# A nanobody on a Devosia glycosyl transferase

The surface this nanobody covers consists of helical stretches and neighbouring loops of a glycosyl transferase from Devosia, where charged and polar side chains mingle with small hydrophobic patches. All structures and outcomes here are computed, with each sequence change judged from a predicted complex instead of a measurement.

Target sequence, possibly a single domain: MPLPIFYINLASRPDRRDHVERQLDALGLAGTRIEAVTAADCAGIPGSPLNPGELACSRSHQKIWQLMIEQDIAAALILEDDVLLSEQLPAVLDDPNLLAGVDAIQMETRQTSAMVGRLVPSTAVGIGRGRLMSSSMGAAAYVMTKAFAKRLVVHPRADMLSPDMLLFGRPGSLFYQASIFQSVPALAIQLDQTSDGRRGPGRSDLDEHRALFASPETSRREPRWRRASRHWAHHLRLIATFAASGELWGARQYRLPLADDLQRLL

Starting nanobody: QVQLVESGGGLVQPGGSLRLSCAASRSDLRFNIMGWYRQAPGKERESVASHLGDGTTGYADSVKGRFTISRDNAKNTVYLQMNSLKPEDTAVYYCTTFTLRSGKTSWGQGTQVTVSS

Predicted structure:
């Protein structure tokens, strides 16, 4: 059966829906629209450091995770509506080994560096994936299994971290505890990362909120000694987690590349 | 709308135990996530434990091994067994559920737990 595809879209943004549906149609793919949780839906909810827009984003992803559980959907591709997708994506999704040993696959990059384990090639030419071993921020495109979704919907920090920090960042620390992979090259990028998307019509207040919080650092810097101690703890944990399994063999620091067609849009 | 009613809070000595209960007003919540948050004086509300109807659970690191969440789907009731209680467990404990169809979280009124040395 083809991998189900869900995309998150606000009802007030039919332009974003048209954008993502045109891409999926051009790729020969079909997606199911998931109505986004709004910031208004999250106003007045206590107990989260996330602002209402960030919490709405988190709740929108949780909505899909819970849907996968309720409908017994073994795995899915999850998209936000402001993503630009590579034409190589369908071939990667057709790889019969796509889900082998996988809890999640990060398909996006924000063009930052990440430590990635030895690449396992896809049946799609020039595409591979490796275990994610450091932060690779962004949650605009990823594959996830139902088994992993079950762990996430009961996770104590599901409402405390943005989806990308929870799934693919050090604050969530899930790449130590689960089989989380990074696509190399990445097959997706958000519109605000391209020259056309930065000037594109129809940017929303939610997109502006997301851009304000897309930095790999918070707006306030910690003392250097505290950052250094987390850096050492990260390295020790990385060794403890991956050395015994041999997964550090062939691991490399990558400046995460984009698929060639997406790279040309920068 | 889902109404949630907590019970079982109280005063307990360090090392003691309490069992919290939370009854939901509707019977069609079997696939919803039910759980517990707590808020200590002067602190932000934090997640304590969550239960998906199929038996999957999640716990905050601070309570793992000491607290156990369970659920009776027939009664739409979730329980929090709190053992080896410490003074830092003193808080108001809130029952919650997340409803997929509405996208909203329902909260109970809270029950006070006080661990007094």
């Amino acid at each position: 059966m083809p991998l189900p595809i869900f995309y998150i879209n606000l009802a007030s943004r039919p332009d974003r829906r048209d954008h993502v549906e045109r891409q999926l149609d051009a790729l020969g793919l079909a997606g199911t629209r998931i109505e986004a949780v709004t910031a208004a839906d999250c106003a007045g909810i206590p107990g989260s450091p996330l602002n209402p827009g960030e919490l709405a984003c988190s709740r929108s992803h949780q909505k899909i995770w819970q849907l996968m559980i309720e409908q017994d959907i073994a795995a899915a591709l999850i998209l936000e509506d402001d993503v630009l997708l590579s034409e190589q994506l369908p071939a990667v999704l057709d790889d019969p080994n796509l889900l082998a040993g996988v809890d999640a696959i990060q398909m996006e990059t924000r063009q930052t560096s990440a430590m990635v384990g030895r690449l396992v090639p896809s049946t799609a030419v020039g595409i591979g994936r490796g275990r994610l071993m450091s932060s690779s921020m962004g949650a605009a495109a990823y594959v996830m299994t139902k088994a992993f979704a079950k762990r996430l919907v009961v996770h104590p920090r599901a409402d405390m971290l943005s989806p990308d920090m929870l799934l693919f960042g050090r604050p969530g620390s899930l790449f130590y505890q689960a089989s989380i992979f990074q696509s190399v090259p990445a097959l997706a990028i958000q519109l605000d990362q391209t020259s056309d998307g930065r000037r594109g019509p129809g940017r929303s207040d939610l997109d502006e909120h997301r851009a304000l919080f897309a930095s790999p650092e918070t707006s306030r810097r910690e003392p250097r000694w505290r950052r250094a101690s987390r850096h050492w703890a990260h390295h020790l944990r990385l060794i403890a987690t991956f050395a015994a399994s041999g997964e550090l063999w062939g691991a490399r620091q990558y400046r995460l590349p984009l698929a060639d067609d997406l790279q040309r849009l920068l | 709308q889902v109404q949630l009613v907590e019970s079982g809070g109280g005063l307990v000595q360090p090392g003691g135990s309490l069992r919290l209960s939370c009854a939901a007003s509707r019977s069609d919540l079997r696939f919803n996530i039910m759980g517990w948050y707590r808020q200590a004086p002067g602190k932000e509300r934090e997640s304590v434990a969550s239960h998906l109807g199929d038996g999957t659970t999640g716990y905050a690191d601070s309570v793992k091994g000491r607290f156990t969440i369970s659920r009776d789907n027939a009664k739409n009731t979730v329980y929090l067994q709190m053992n080896s209680l410490k003074p830092e467990d003193t808080a108001v404990y809130y029952c919650t559920t997340f409803t997929l169809r509405s996208g909203k979280t329902s909260w109970g009124q809270g029950t006070q737990v006080t661990v007094s040395s």

Residues are numbered sequentially along each chain, without an antibody numbering scheme. Substitutions are always in the binder. Each mutant is built from and compared with the working design, the best one so far.

## The binding loops against the target helices

Q: What does G58D/L100H do to the starting design?

A: Predicted binding is weaker. Binder G58 in CDR2 only grazed target V154, while L100 in CDR3 lay against target K63, Q66 and E70. The mutant has no reliable pose, so its contacts are unknown. A charge beside valine or a more polar side chain at 100 could be responsible.

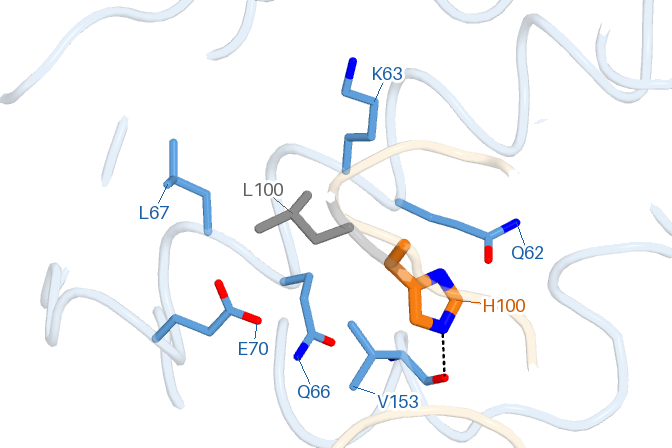
L100H near target K63, Q66 and E70, with the old side chain gray, the new one orange and target residues blue. These views use one predicted model apiece and draw its polar contacts as dashes; the text goes by what most predictions agree on, which may be fewer bonds.

Q: How does T56I fare on its own?

A: It is computed to be unfavorable. Binder T56 in CDR2 rested on target K150. Isoleucine replaces its hydroxyl with extra hydrocarbon, but the model cannot place this mutant with confidence, and contacts offer no explanation.

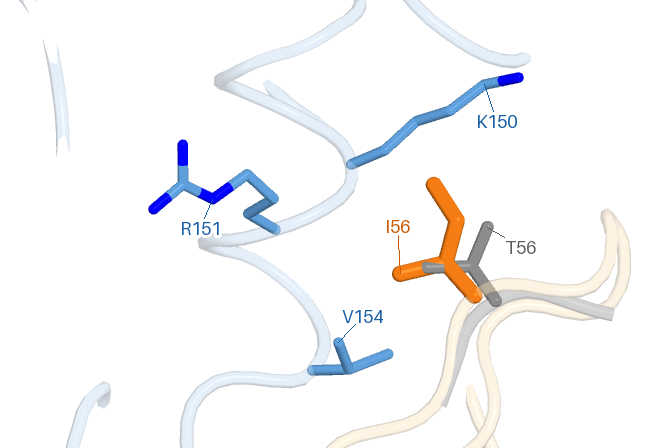
T56I, overlaid on the working design's pose, near target K150 and V154.

Q: What follows from I33E/K104G?

A: The result is a predicted loss. Binder I33 in CDR1 sat against target Q66 and V153, and K104 in CDR3 brushed target D41 and R59. No dependable pose emerges. A carboxylate beside valine may be costly, as may removing a lysine near aspartate, and the two effects cannot be separated.

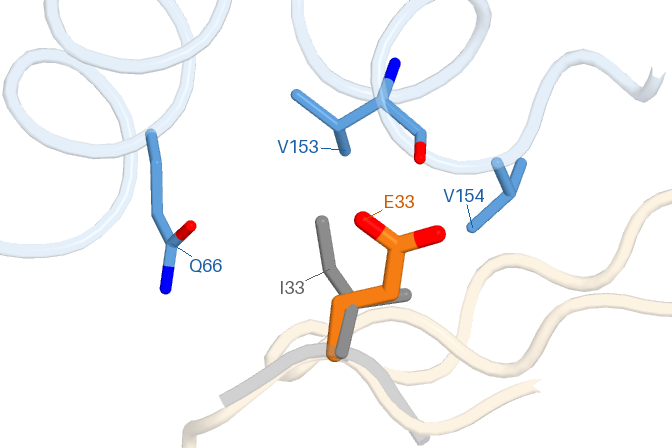
I33E, overlaid on the working design's pose, near target Q66 and V153.

Q: And if the substitution is I33L?

A: Predicted binding is stronger, and this becomes the working design. Leucine touches target Q66 and V153 more lightly than isoleucine did, and just reaches V154. The added contacts lie elsewhere: binder T56 meets target V154, while binder T105 and W107 meet target I45. Moving the side-chain branch may let the whole nanobody settle differently.

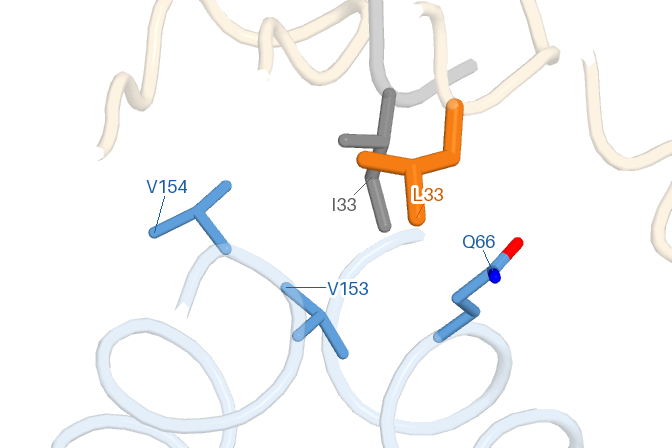
I33L beside target Q66, V153 and V154.

## The patch around target K150 and V154

Q: With L33 in place, what is the effect of T56W/L100Q?

A: The mutant scores far below the working design. Binder T56 lay on target V154, and L100 spanned target K63, Q66, L67 and E70. The new pose is too uncertain to read. Tryptophan may crowd the valine, or glutamine may be a poor partner for the hydrophobic L67.

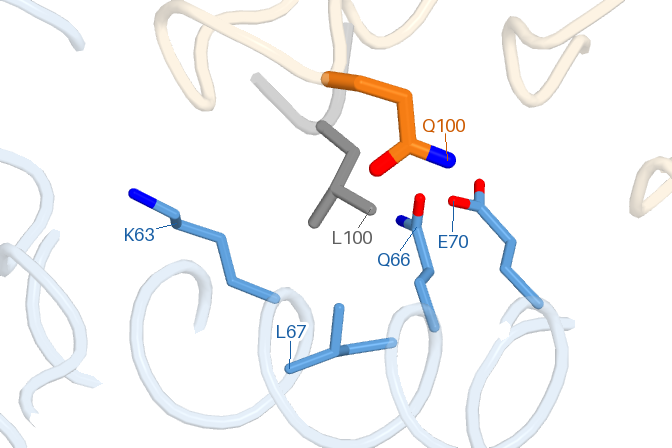
L100Q, overlaid on the working design's pose, near target K63, Q66, L67 and E70.

Q: How does T56M/Y59W compare?

A: It is predicted to impair binding. Binder M56 reaches target I69 and K150 in place of V154, while W59 in CDR2 skims target P156 just as tyrosine did. Binder L52 trades target I69 for V153, and binder D54 loses its salt bridge to target K150. The longer methionine may disturb its neighbours, though the tryptophan could also contribute.

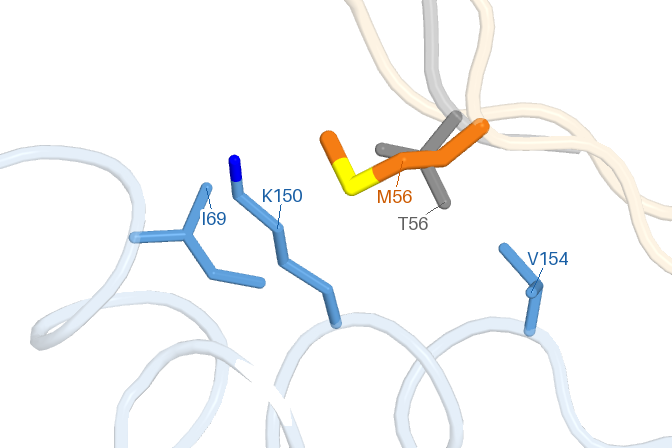
T56M among target I69, K150 and V154.

## The helix from target R59 to E70

Q: What happens with F31K/L100Y?

A: There is a large predicted gain, and both substitutions are carried forward. Binder F31 in CDR1 had only glancing contact with target Q66 and E70, whereas K31 forms a salt bridge with E70. Y100 keeps leucine's contacts with target K63, Q66, L67 and E70 and adds a hydrogen bond to E70.

Binder R101 also pairs with E70, and L33 and L52 gain contact with target V153, although F98 loses target Q66. Surrounding the glutamate with positive charges and a hydrogen-bond donor plausibly explains the gain, but neither substitution is tested alone.

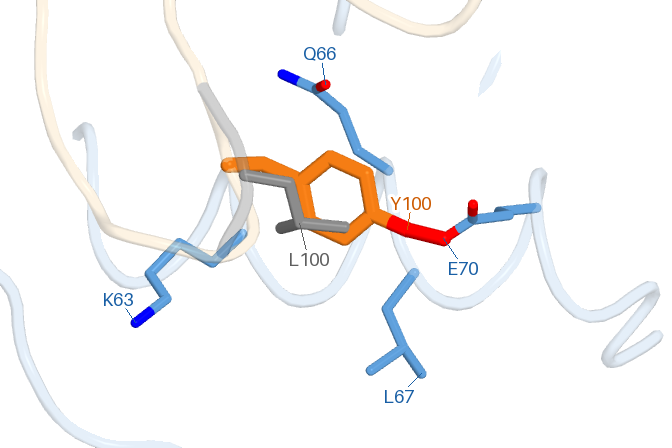
L100Y against target K63, Q66, L67 and E70.

Q: Where does F98M/Y100F leave the design?

A: Predicted binding is much weaker. In CDR3, M98 keeps target R59 but loses K63. F100 retains target K63 and Q66, yet loses L67 and all contact with E70. The salt bridges from binder K31 and R101 to E70 disappear, as does the hydrogen bond from binder Y37 to target D159, while the backbone of binder G103 gains one to target R59. The tyrosine hydroxyl may help organize the E70 cluster, though M98 could share the blame.

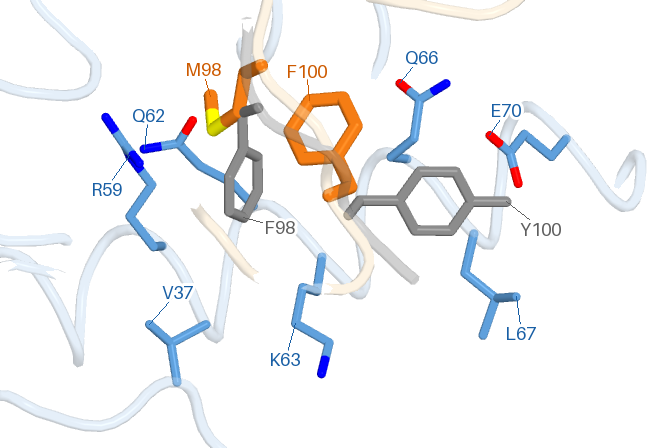
F98M/Y100F beside target R59, K63, Q66, L67 and E70.

Q: What comes of F98Y/Y100R?

A: It is computed to be strongly unfavorable, and its pose is unresolved. Binder F98 lay against target R59 and K63, and Y100 both covered the helix and bonded to target E70. Arginine could in principle pair with E70, but it lacks the aromatic ring and brings positive charge near target K63. The added hydroxyl at 98 may also fit poorly.

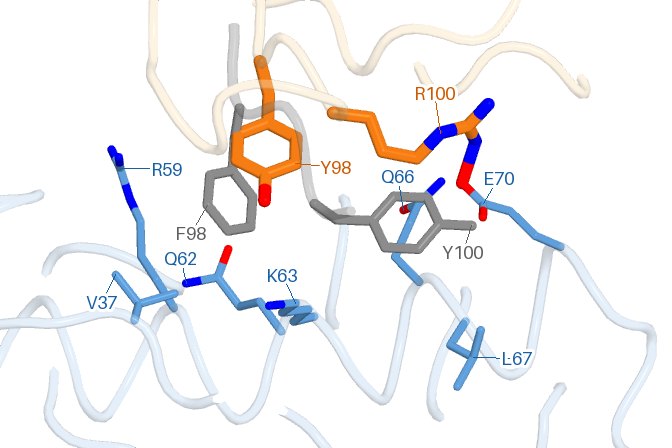
F98Y/Y100R near target R59, K63, Q66 and E70.

Q: What is the outcome of Y100P/R101H?

A: This mutant scores below the working design. Binder P100 still touches target K63 and Q66 but no longer reaches L67 or E70. H101 gives up arginine's salt bridge to E70 for a faint contact with K63. Both side chains are shorter and histidine is mostly uncharged, so they probably serve the glutamate less well.

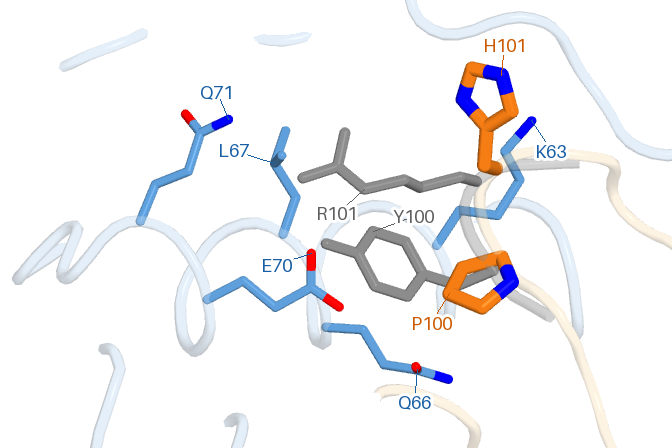
Y100P/R101H near target K63, Q66, L67 and E70.

## The binder's loops and their edges

Q: With K31, L33 and Y100 present, what does T56I/S102T do?

A: The pair is predicted to improve binding and joins the working design. Binder I56 keeps threonine's contact with target V154 and adds K150, whose hydrocarbon stem suits a nonpolar neighbour. Position 102 in CDR3 has no consistent target contact as serine or threonine. Meanwhile, binder L33 and L52 lose their close contact with target V153, and the salt bridge from binder D54 to K150 breaks.

T56I alone was a predicted loss in the starting design. The changed background, an indirect effect of T102, or both could account for the difference.

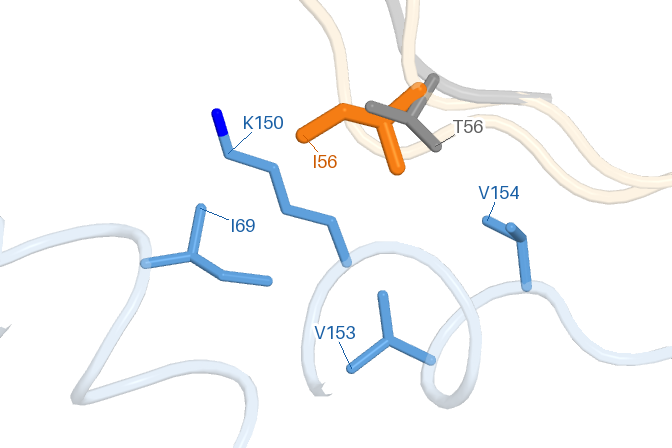
T56I beside target K150 and V154.

Q: How does F98Y/Y100L perform?

A: It brings a large predicted loss. Binder F98 by now touches target R59, K63 and Q66, and Y98 loses K63. L100 holds only target K63 and Q66, without L67 or the hydrogen bond to E70. Binder R101 also parts from E70, and W107 from target G44 and I45. This again suggests that Y100 supports its neighbours, although Y98 may contribute to the loss.

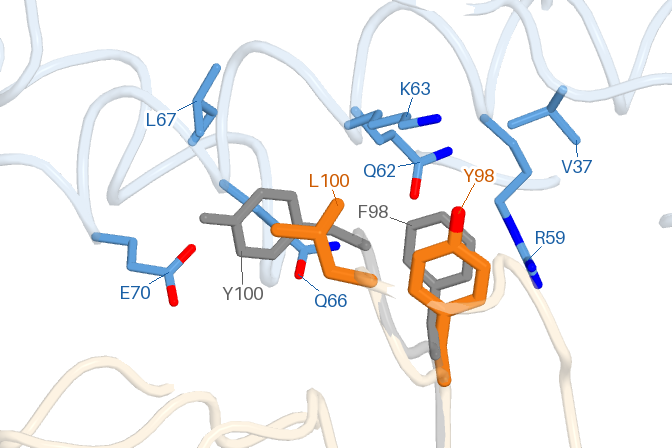
F98Y/Y100L beside target R59, K63, Q66, L67 and E70.

Q: What does D28N/M34T change?

A: Predicted binding is essentially unchanged, and the working design stays as it is. Neither CDR1 position makes a lasting contact with the target before or after substitution, which probably explains the indifference.

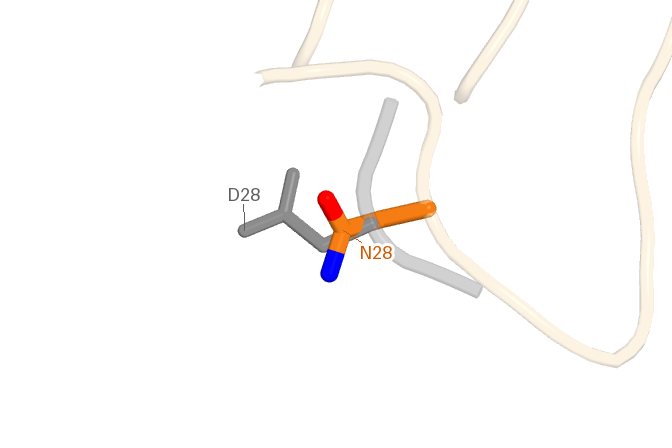
D28N, with no target residue close enough to draw.

Q: What is the effect of I56R/Y100D?

A: Predicted binding is far weaker, with no trustworthy pose. Binder I56 lay on target K150 and V154, and Y100 covered target K63, Q66 and L67 while bonding to E70. Arginine near K150 and aspartate near E70 would each bring like charges together, so either could be harmful.

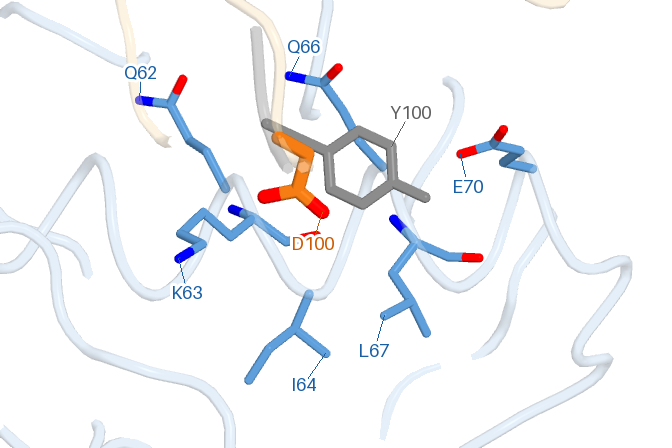
Y100D, overlaid on the working design's pose, near target K63, Q66, L67 and E70.

## The interface as a whole

The best design overall carries F31K/I33L/T56I/L100Y/S102T. It scores far above the starting nanobody, and its interface is predicted with confidence.

Final nanobody: QVQLVESGGGLVQPGGSLRLSCAASRSDLRKNLMGWYRQAPGKERESVASHLGDGITGYADSVKGRFTISRDNAKNTVYLQMNSLKPEDTAVYYCTTFTYRTGKTSWGQGTQVTVSS

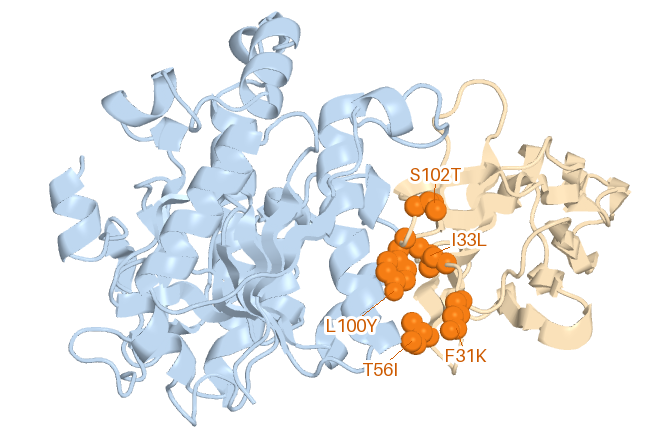
The final complex, with the target pale blue, the binder pale orange and side chains that differ from the start shown as orange spheres.

The predictions favor a binder that surrounds target E70 with positive side chains at 31 and 101 and a tyrosine at 100, which hydrogen-bonds to it while covering target K63, Q66 and L67. Beside these, they favor keeping F98 against target R59, K63 and Q66.

At the more hydrophobic patch, the models prefer leucine to isoleucine at binder 33. They accept I56 against target K150 and V154 in the later background with T102, alongside binder L52 on target I69 and S50 on V154. The remaining contacts come from binder K104 pairing with target D41, T105 hydrogen-bonding to target R59, and R45, S47 and W107 resting on the target loops at G44–G47 and P156.

The predictions argue against replacing Y100 or F98, placing acidic residues at 33, 58 or 100, and putting long or bulky side chains at 56. Each of these warnings rests on paired substitutions, so the cost of any single change remains an inference.